Substitutions in a nanobody directed at Cryptosporidium acylphosphatase

The target is acylphosphatase from Cryptosporidium: MLRCEFEVFGKVQGVSFRKYTFLKANELDIFGWCKNTSSGTVIGELEGDEDSVLKMIDFLKKEGSPGSVINKCVVSNSQTVTEHVFDSFRIKM

The starting nanobody, numbered sequentially rather than by an antibody scheme, is: QVQLQESGGGLVQAGGSLRLSCAASGSTVSKNNMTWYRQAPGKQREWVATMLSYGSTIYASSVEGRFTLSRDNAKNTVYLQMNSLKPEDTAVYYCNLKEGKASYWGQGTQVTVSS

Predicted starting complex, target first:
Amino acid sequence: MLRCEFEVFGKVQGVSFRKYTFLKANELDIFGWCKNTSSGTVIGELEGDEDSVLKMIDFLKKEGSPGSVINKCVVSNSQTVTEHVFDSFRIKM
Amino acid sequence: QVQLQESGGGLVQAGGSLRLSCAASGSTVSKNNMTWYRQAPGKQREWVATMLSYGSTIYASSVEGRFTLSRDNAKNTVYLQMNSLKPEDTAVYYCNLKEGKASYWGQGTQVTVSS
Repeated sequence: MLRCEFEVFGKVQGVSFRKYTFLKANELDIFGWCKNTSSGTVIGELEGDEDSVLKMIDFLKKEGSPGSVINKCVVSNSQTVTEHVFDSFRIKM
Repeated sequence: QVQLQESGGGLVQAGGSLRLSCAASGSTVSKNNMTWYRQAPGKQREWVATMLSYGSTIYASSVEGRFTLSRDNAKNTVYLQMNSLKPEDTAVYYCNLKEGKASYWGQGTQVTVSS
């Protein structure tokens, strides 16, 4: 399994970005969370099968929600892991 | 039998460049996800970069802008061009081919970046 952190910059709040992130994560069987920040970004963590997490990263870097504009997506603190820390994907408020 | 052979590692000064190669046999690089991981002594293996089966490339933030993936389909080989190398890039670099649920690994190639 792979676990990592992300932060997405651009027009990513008020455009259902967290909703589409949640839907994509569930499609790919990814656990973790995402949240709007006070700086206008979306942050979160991803945990799952390596193939699925890499496809999720591609979605966050290049697609996002309809109406979003992705200026940058920072992916950091990647780890190969053997245990789950998360049990679902959640939108944090 | 799927086999991966990494090459191109070595010793280089900070700011220098290296190109890693991953030659595959028994499977096709252009039809599968091809990933580079790295592992430094005492650390967990970390994701570096992936070329997805449909051609999209993605990078960890620690290497984005410095490392570039490419492939040569005729040679069934993926390349990692590493520029502006830093001492923190020192690790064994592993190539991974993911074919459905099956995961195949090379033996690794050492990259050492001296200050």

All structures are predictions, and every effect comes from comparing computed interfaces rather than from measurement.

1. T50W/Y59E is predicted to be severely damaging, with no reliable binding mode. In the starting design, T50 in CDR2 rests against target L54, while Y59 only grazes target K61. Tryptophan may be too bulky for the space beside L54, although the new charge at 59 could also contribute.

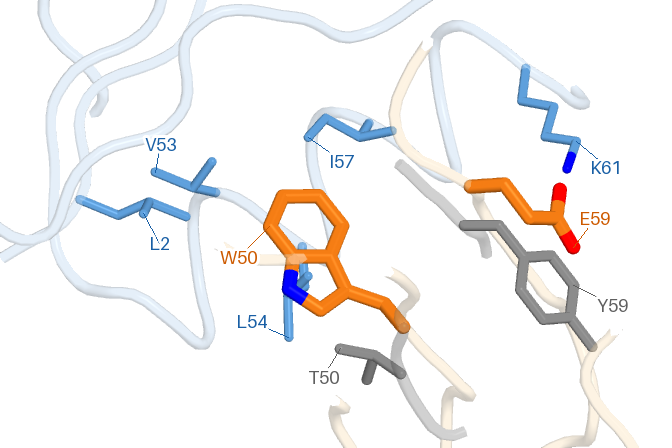
T50W/Y59E near target L54, I57 and K61, with old side chains gray, new ones orange and target residues blue. In every panel, a dashed line is a polar contact in that particular model; a bond that most other predictions lack is treated as absent in the text.

2. N33M/T57I is predicted to bind better and becomes the incumbent. In CDR1, N33 hydrogen-bonds to target D51, whereas methionine lies against D51, L54 and K55, plausibly covering more of this helix with its flexible, nonpolar chain. Binder position 57 keeps its backbone hydrogen bond to target K62. Binder R45, W47 and L52 gain packing and Y54 loses some, but neither substitution can be credited alone.

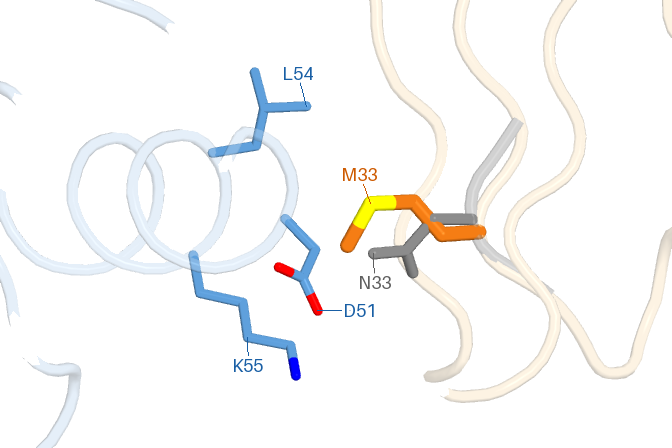
N33M beside target D51, L54 and K55.

3. L52H/I57R greatly underperforms in silico, leaving the binder's placement uncertain. The incumbent's L52 packs against target K55 and D58, where a polar ring may fit poorly. Arginine at binder position 57 could retain the backbone bond, but would bring positive charge near target K62.

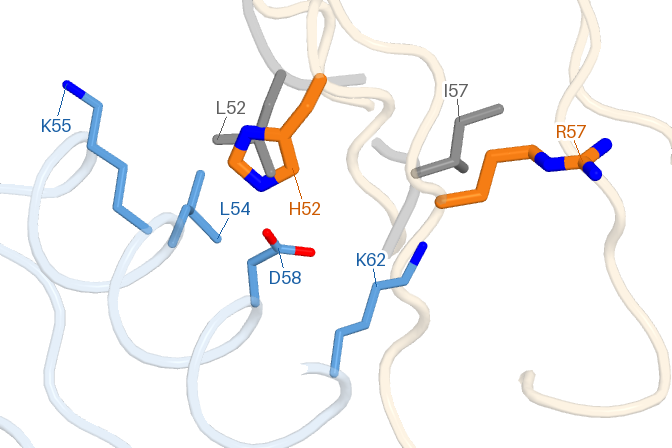
L52H/I57R with target L54, K55, D58 and K62.

4. Y54R/K98Y is predicted to destabilize the complex strongly, and no dependable pose emerges. In the incumbent, Y54 hydrogen-bonds to target D58, and K98 in CDR3 forms a salt bridge with target D51. Tyrosine cannot supply that charge pairing, which may explain part of the loss.

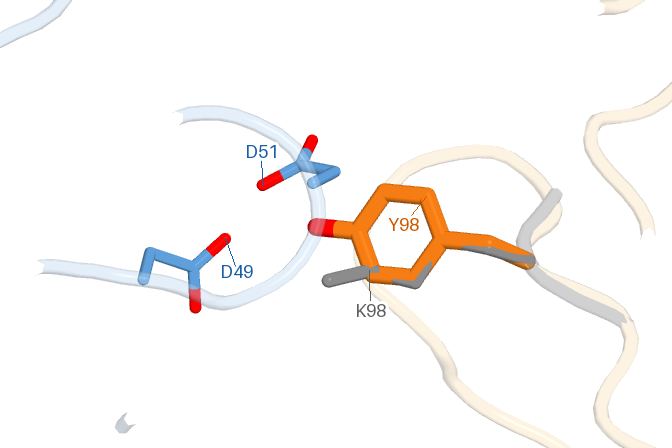
K98Y near target D49 and D51, with the variant overlaid on the earlier pose.

5. S56H/I58F is predicted to be very harmful, with no convincing docked arrangement. The incumbent's S56 hydrogen-bonds to target D58 and K62, while its I58 nestles among target L54, I57, D58 and K61. Both sites appear closely fitted, so either ring could crowd the helix.

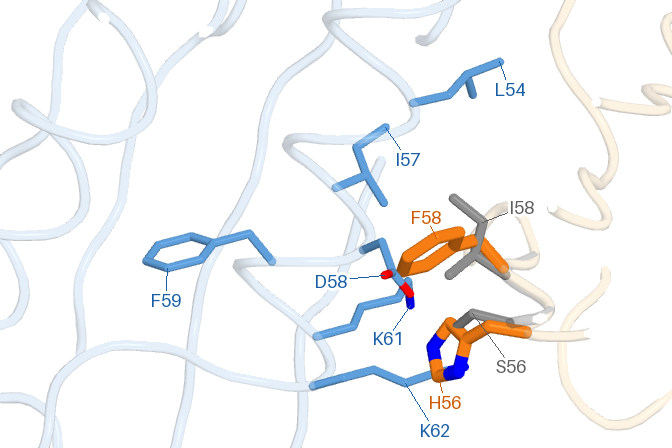
S56H/I58F overlaid on the earlier pose, with target L54, I57, D58, K61 and K62.

6. Y54N/G100F is predicted to be tolerated but brings no gain, so the incumbent stays. Asparagine gives up the hydrogen bond from Y54 to target D58, and binder R45 loses its packing against target T80. Position 100 in CDR3 merely brushes target D51 as either glycine or phenylalanine. The tyrosine's bond therefore seems dispensable.

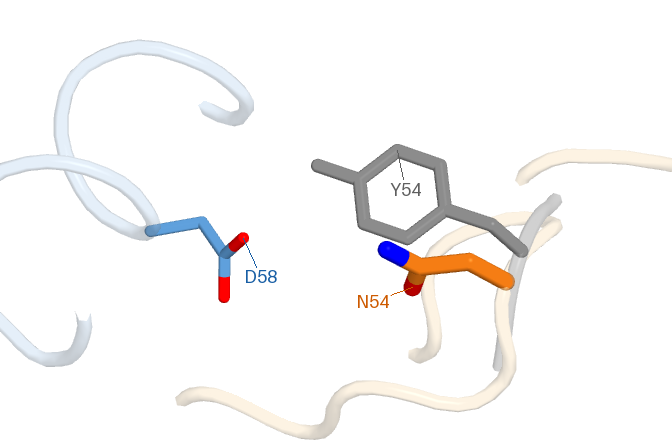
Y54N beside target D58.

7. With L52V/Y54F, the binder is predicted to bind far worse and has no well-defined position. Phenylalanine lacks the hydroxyl that bonds to target D58, but trial 6 loses that bond without evident cost. Suspicion thus leans toward valine, which may be too short to reproduce leucine's packing against target K55 and D58.

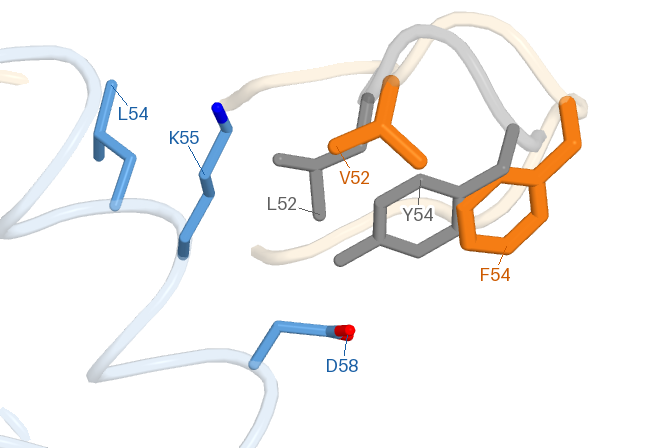
L52V/Y54F overlaid on the earlier pose, near target L54, K55 and D58.

8. L52S/S56A is predicted to be highly damaging, and the complex cannot be modelled reliably. Serine at 52 removes most of the nonpolar surface facing target K55 and D58, while alanine at 56 removes the hydroxyl that links target D58 and K62. Either loss might suffice.

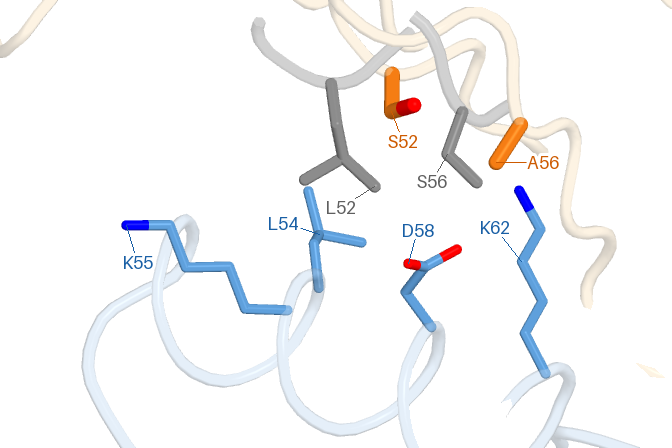
L52S/S56A with target L54, K55, D58 and K62.

9. I57Y/K98V underperforms the incumbent in silico by a wide margin, and the pose shifts. Valine loses the salt bridge to target D51, only skimming it and K55. Y57 has no persistent contact, forfeiting the backbone bond to target K62. Framework Q44 loses its packing on target Q79, and R45 its hydrogen bonds to target T80. New contacts, including binder Y37 with target E50, apparently fail to compensate.

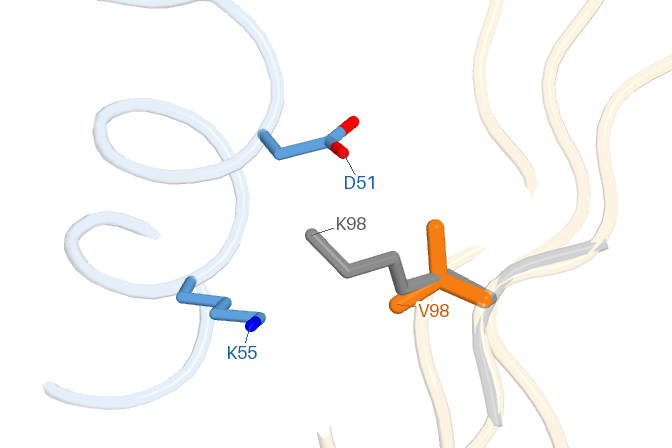
K98V near target D51 and K55, with the old binder overlaid on the new pose.

10. A large destabilization of the complex is predicted for S56T/K98R. Threonine presses against target D58 instead of hydrogen-bonding to D58 and K62. Binder I57 also loses its backbone bond to K62, and L52 its packing against target K55, suggesting that one extra methyl group can disturb CDR2. Meanwhile, arginine exchanges lysine's salt bridge to target D51 for bridges to D49 and E50.

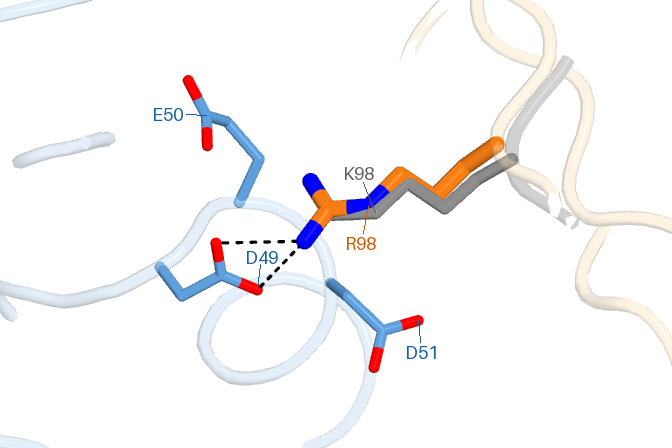
K98R with target D49, E50 and D51.

11. Y54L/S56G is predicted to be very harmful and yields no trustworthy pose. Neither new side chain can make the hydrogen bonds that Y54 forms with target D58, or S56 with D58 and K62. Since the former bond appears expendable, loss of the serine is the likelier cause.

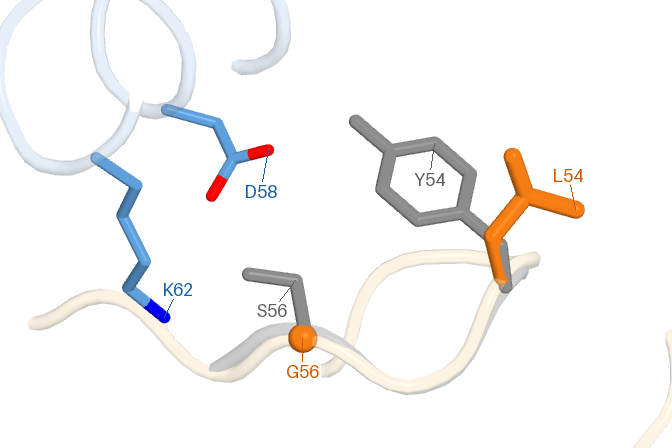
Y54L/S56G overlaid on the earlier pose, beside target D58 and K62.

12. Y59S/K98R is predicted to be harmless, though no improvement, and is not carried forward. Serine, like tyrosine, makes only glancing contact with target K61. Arginine again pairs with target D49 and E50, here keeping the packing against D51. This acidic patch seems to accept either basic residue, which points to S56T as the main liability in trial 10.

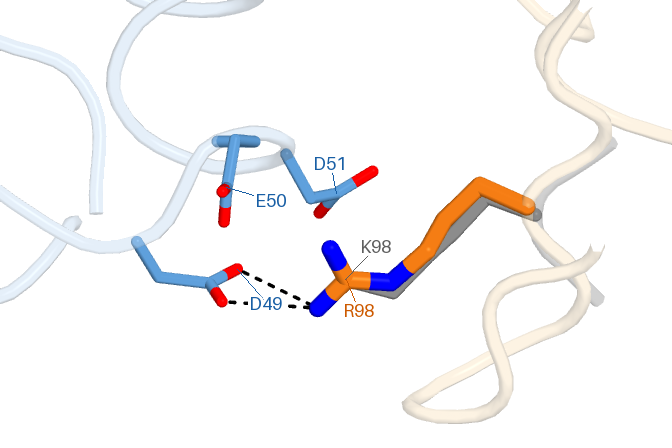
K98R beside target D49, E50 and D51.

13. Y54R/S56G is predicted to bind much worse, with its orientation unresolved. Arginine could in principle replace the tyrosine's bond to target D58 with a salt bridge, but glycine removes the serine's bonds to target D58 and K62. Both substitutions also occur in earlier damaging pairs, so their effects remain entangled.

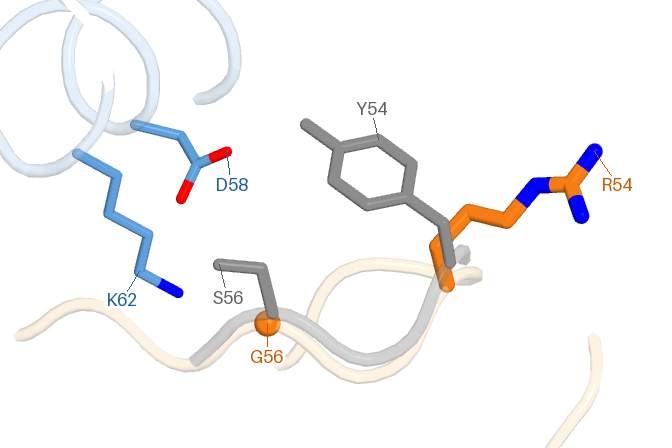
Y54R/S56G near target D58 and K62.

14. For T50L/I58Y the prediction is severe damage, without a credible bound geometry. The incumbent's T50 and I58 both touch target L54, and I58 also meets target I57, D58 and K61. As in trials 1 and 5, larger side chains may overfill this region.

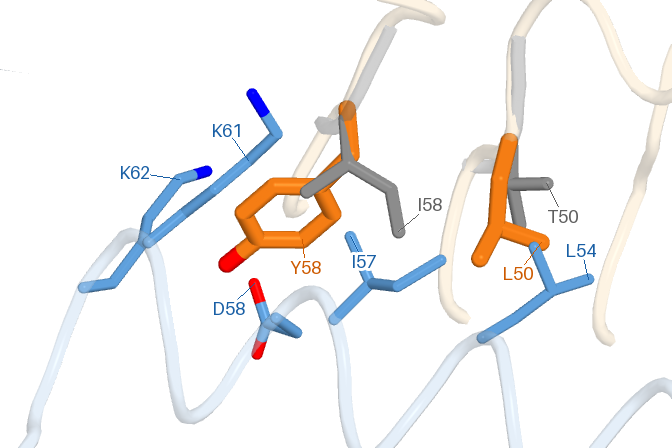
T50L/I58Y overlaid on the earlier pose, with target L54, I57, D58 and K61.

15. T35Q/L52K falls far below the incumbent in silico, and no definite pose is found. T35 in CDR1 lies just within reach of target L54, where a longer polar chain may be awkward. Lysine at 52 replaces leucine's packing against target K55 and D58 with a charge that could attract the aspartate but repel the lysine.

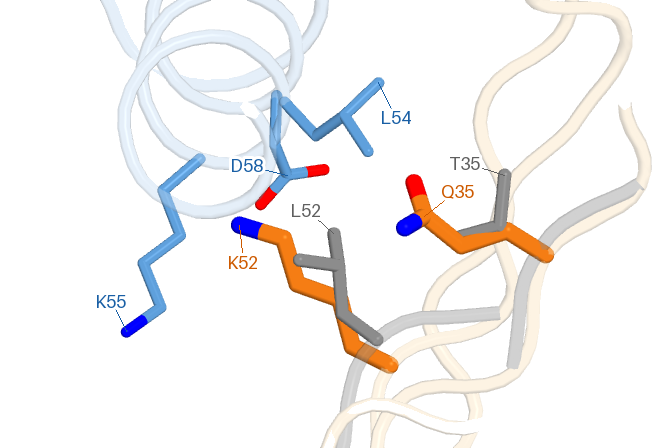
T35Q/L52K overlaid on the earlier pose, near target L54, K55 and D58.

16. S53D/Y54S is predicted to be advantageous and becomes the incumbent. Position 53 has no lasting target contact before or after, and serine at 54 gives up the hydrogen bond to target D58. Binder Y59 gains a backbone hydrogen bond to target K61, while R45 and W47 lose packing against target T80 and S78, respectively. These contacts do not readily explain the gain, which may reflect a better-seated CDR2 loop.

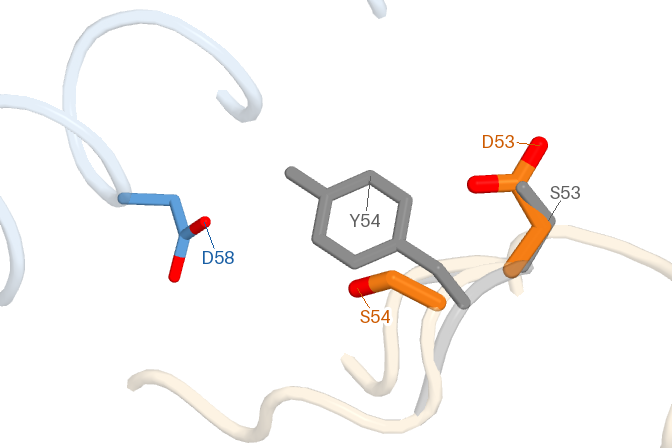
S53D/Y54S near target D58.

17. T35R/T50N is predicted to destabilize the complex greatly, leaving no reliable arrangement. In the incumbent, T50 packs against target L54 and T35 lightly touches it. Placing a long, charged chain and a polar amide beside this leucine probably suits neither the available space nor its hydrophobic surface.

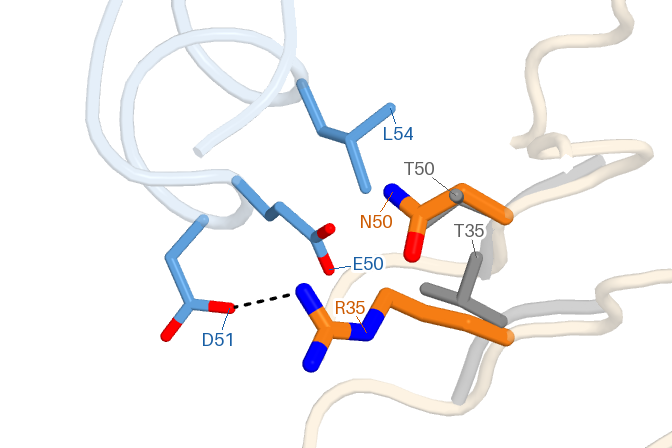
T35R/T50N with target E50, D51 and L54.

The best design overall is that of trial 16, which carries N33M/S53D/Y54S/T57I and is predicted to bind better than the start, with a confidently modelled interface: QVQLQESGGGLVQAGGSLRLSCAASGSTVSKNMMTWYRQAPGKQREWVATMLDSGSIIYASSVEGRFTLSRDNAKNTVYLQMNSLKPEDTAVYYCNLKEGKASYWGQGTQVTVSS

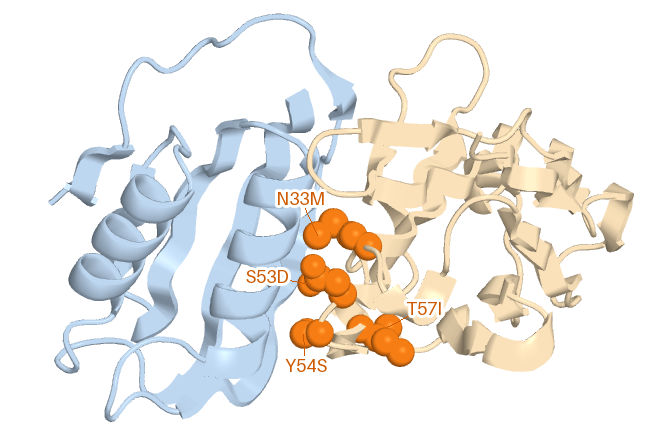
The final complex, with the target pale blue, the binder pale orange and side chains that differ from the start as orange spheres.

The predictions favor a binder that closely covers the target helix from D51 to K62. Binder M33, W47, T50, L52 and I58 provide the packing, all but L52 touching target L54. The preferred side chains are methionine at 33, a compact threonine at 50, leucine at 52 and isoleucine at 58. Serine at 56 bonds to target D58 and K62, and a basic residue at 98 pairs with the acidic patch from D49 to D51. Binder I57 and Y59 add backbone bonds to the helix. The framework extends the interface, with R45, W47 and S61 hydrogen-bonding to target T80, S78 and V75, respectively, and E64 forming a salt bridge with target K61.

Binder position 54 needs no direct contact and accepts small polar residues, while 59 and 100 allow some variation. Because substitutions come in pairs, individual penalties are inferred, but the predictions argue against replacing L52 or S56, removing the positive charge at 98, placing aromatic rings at 58, or enlarging positions 35 and 50 beside target L54.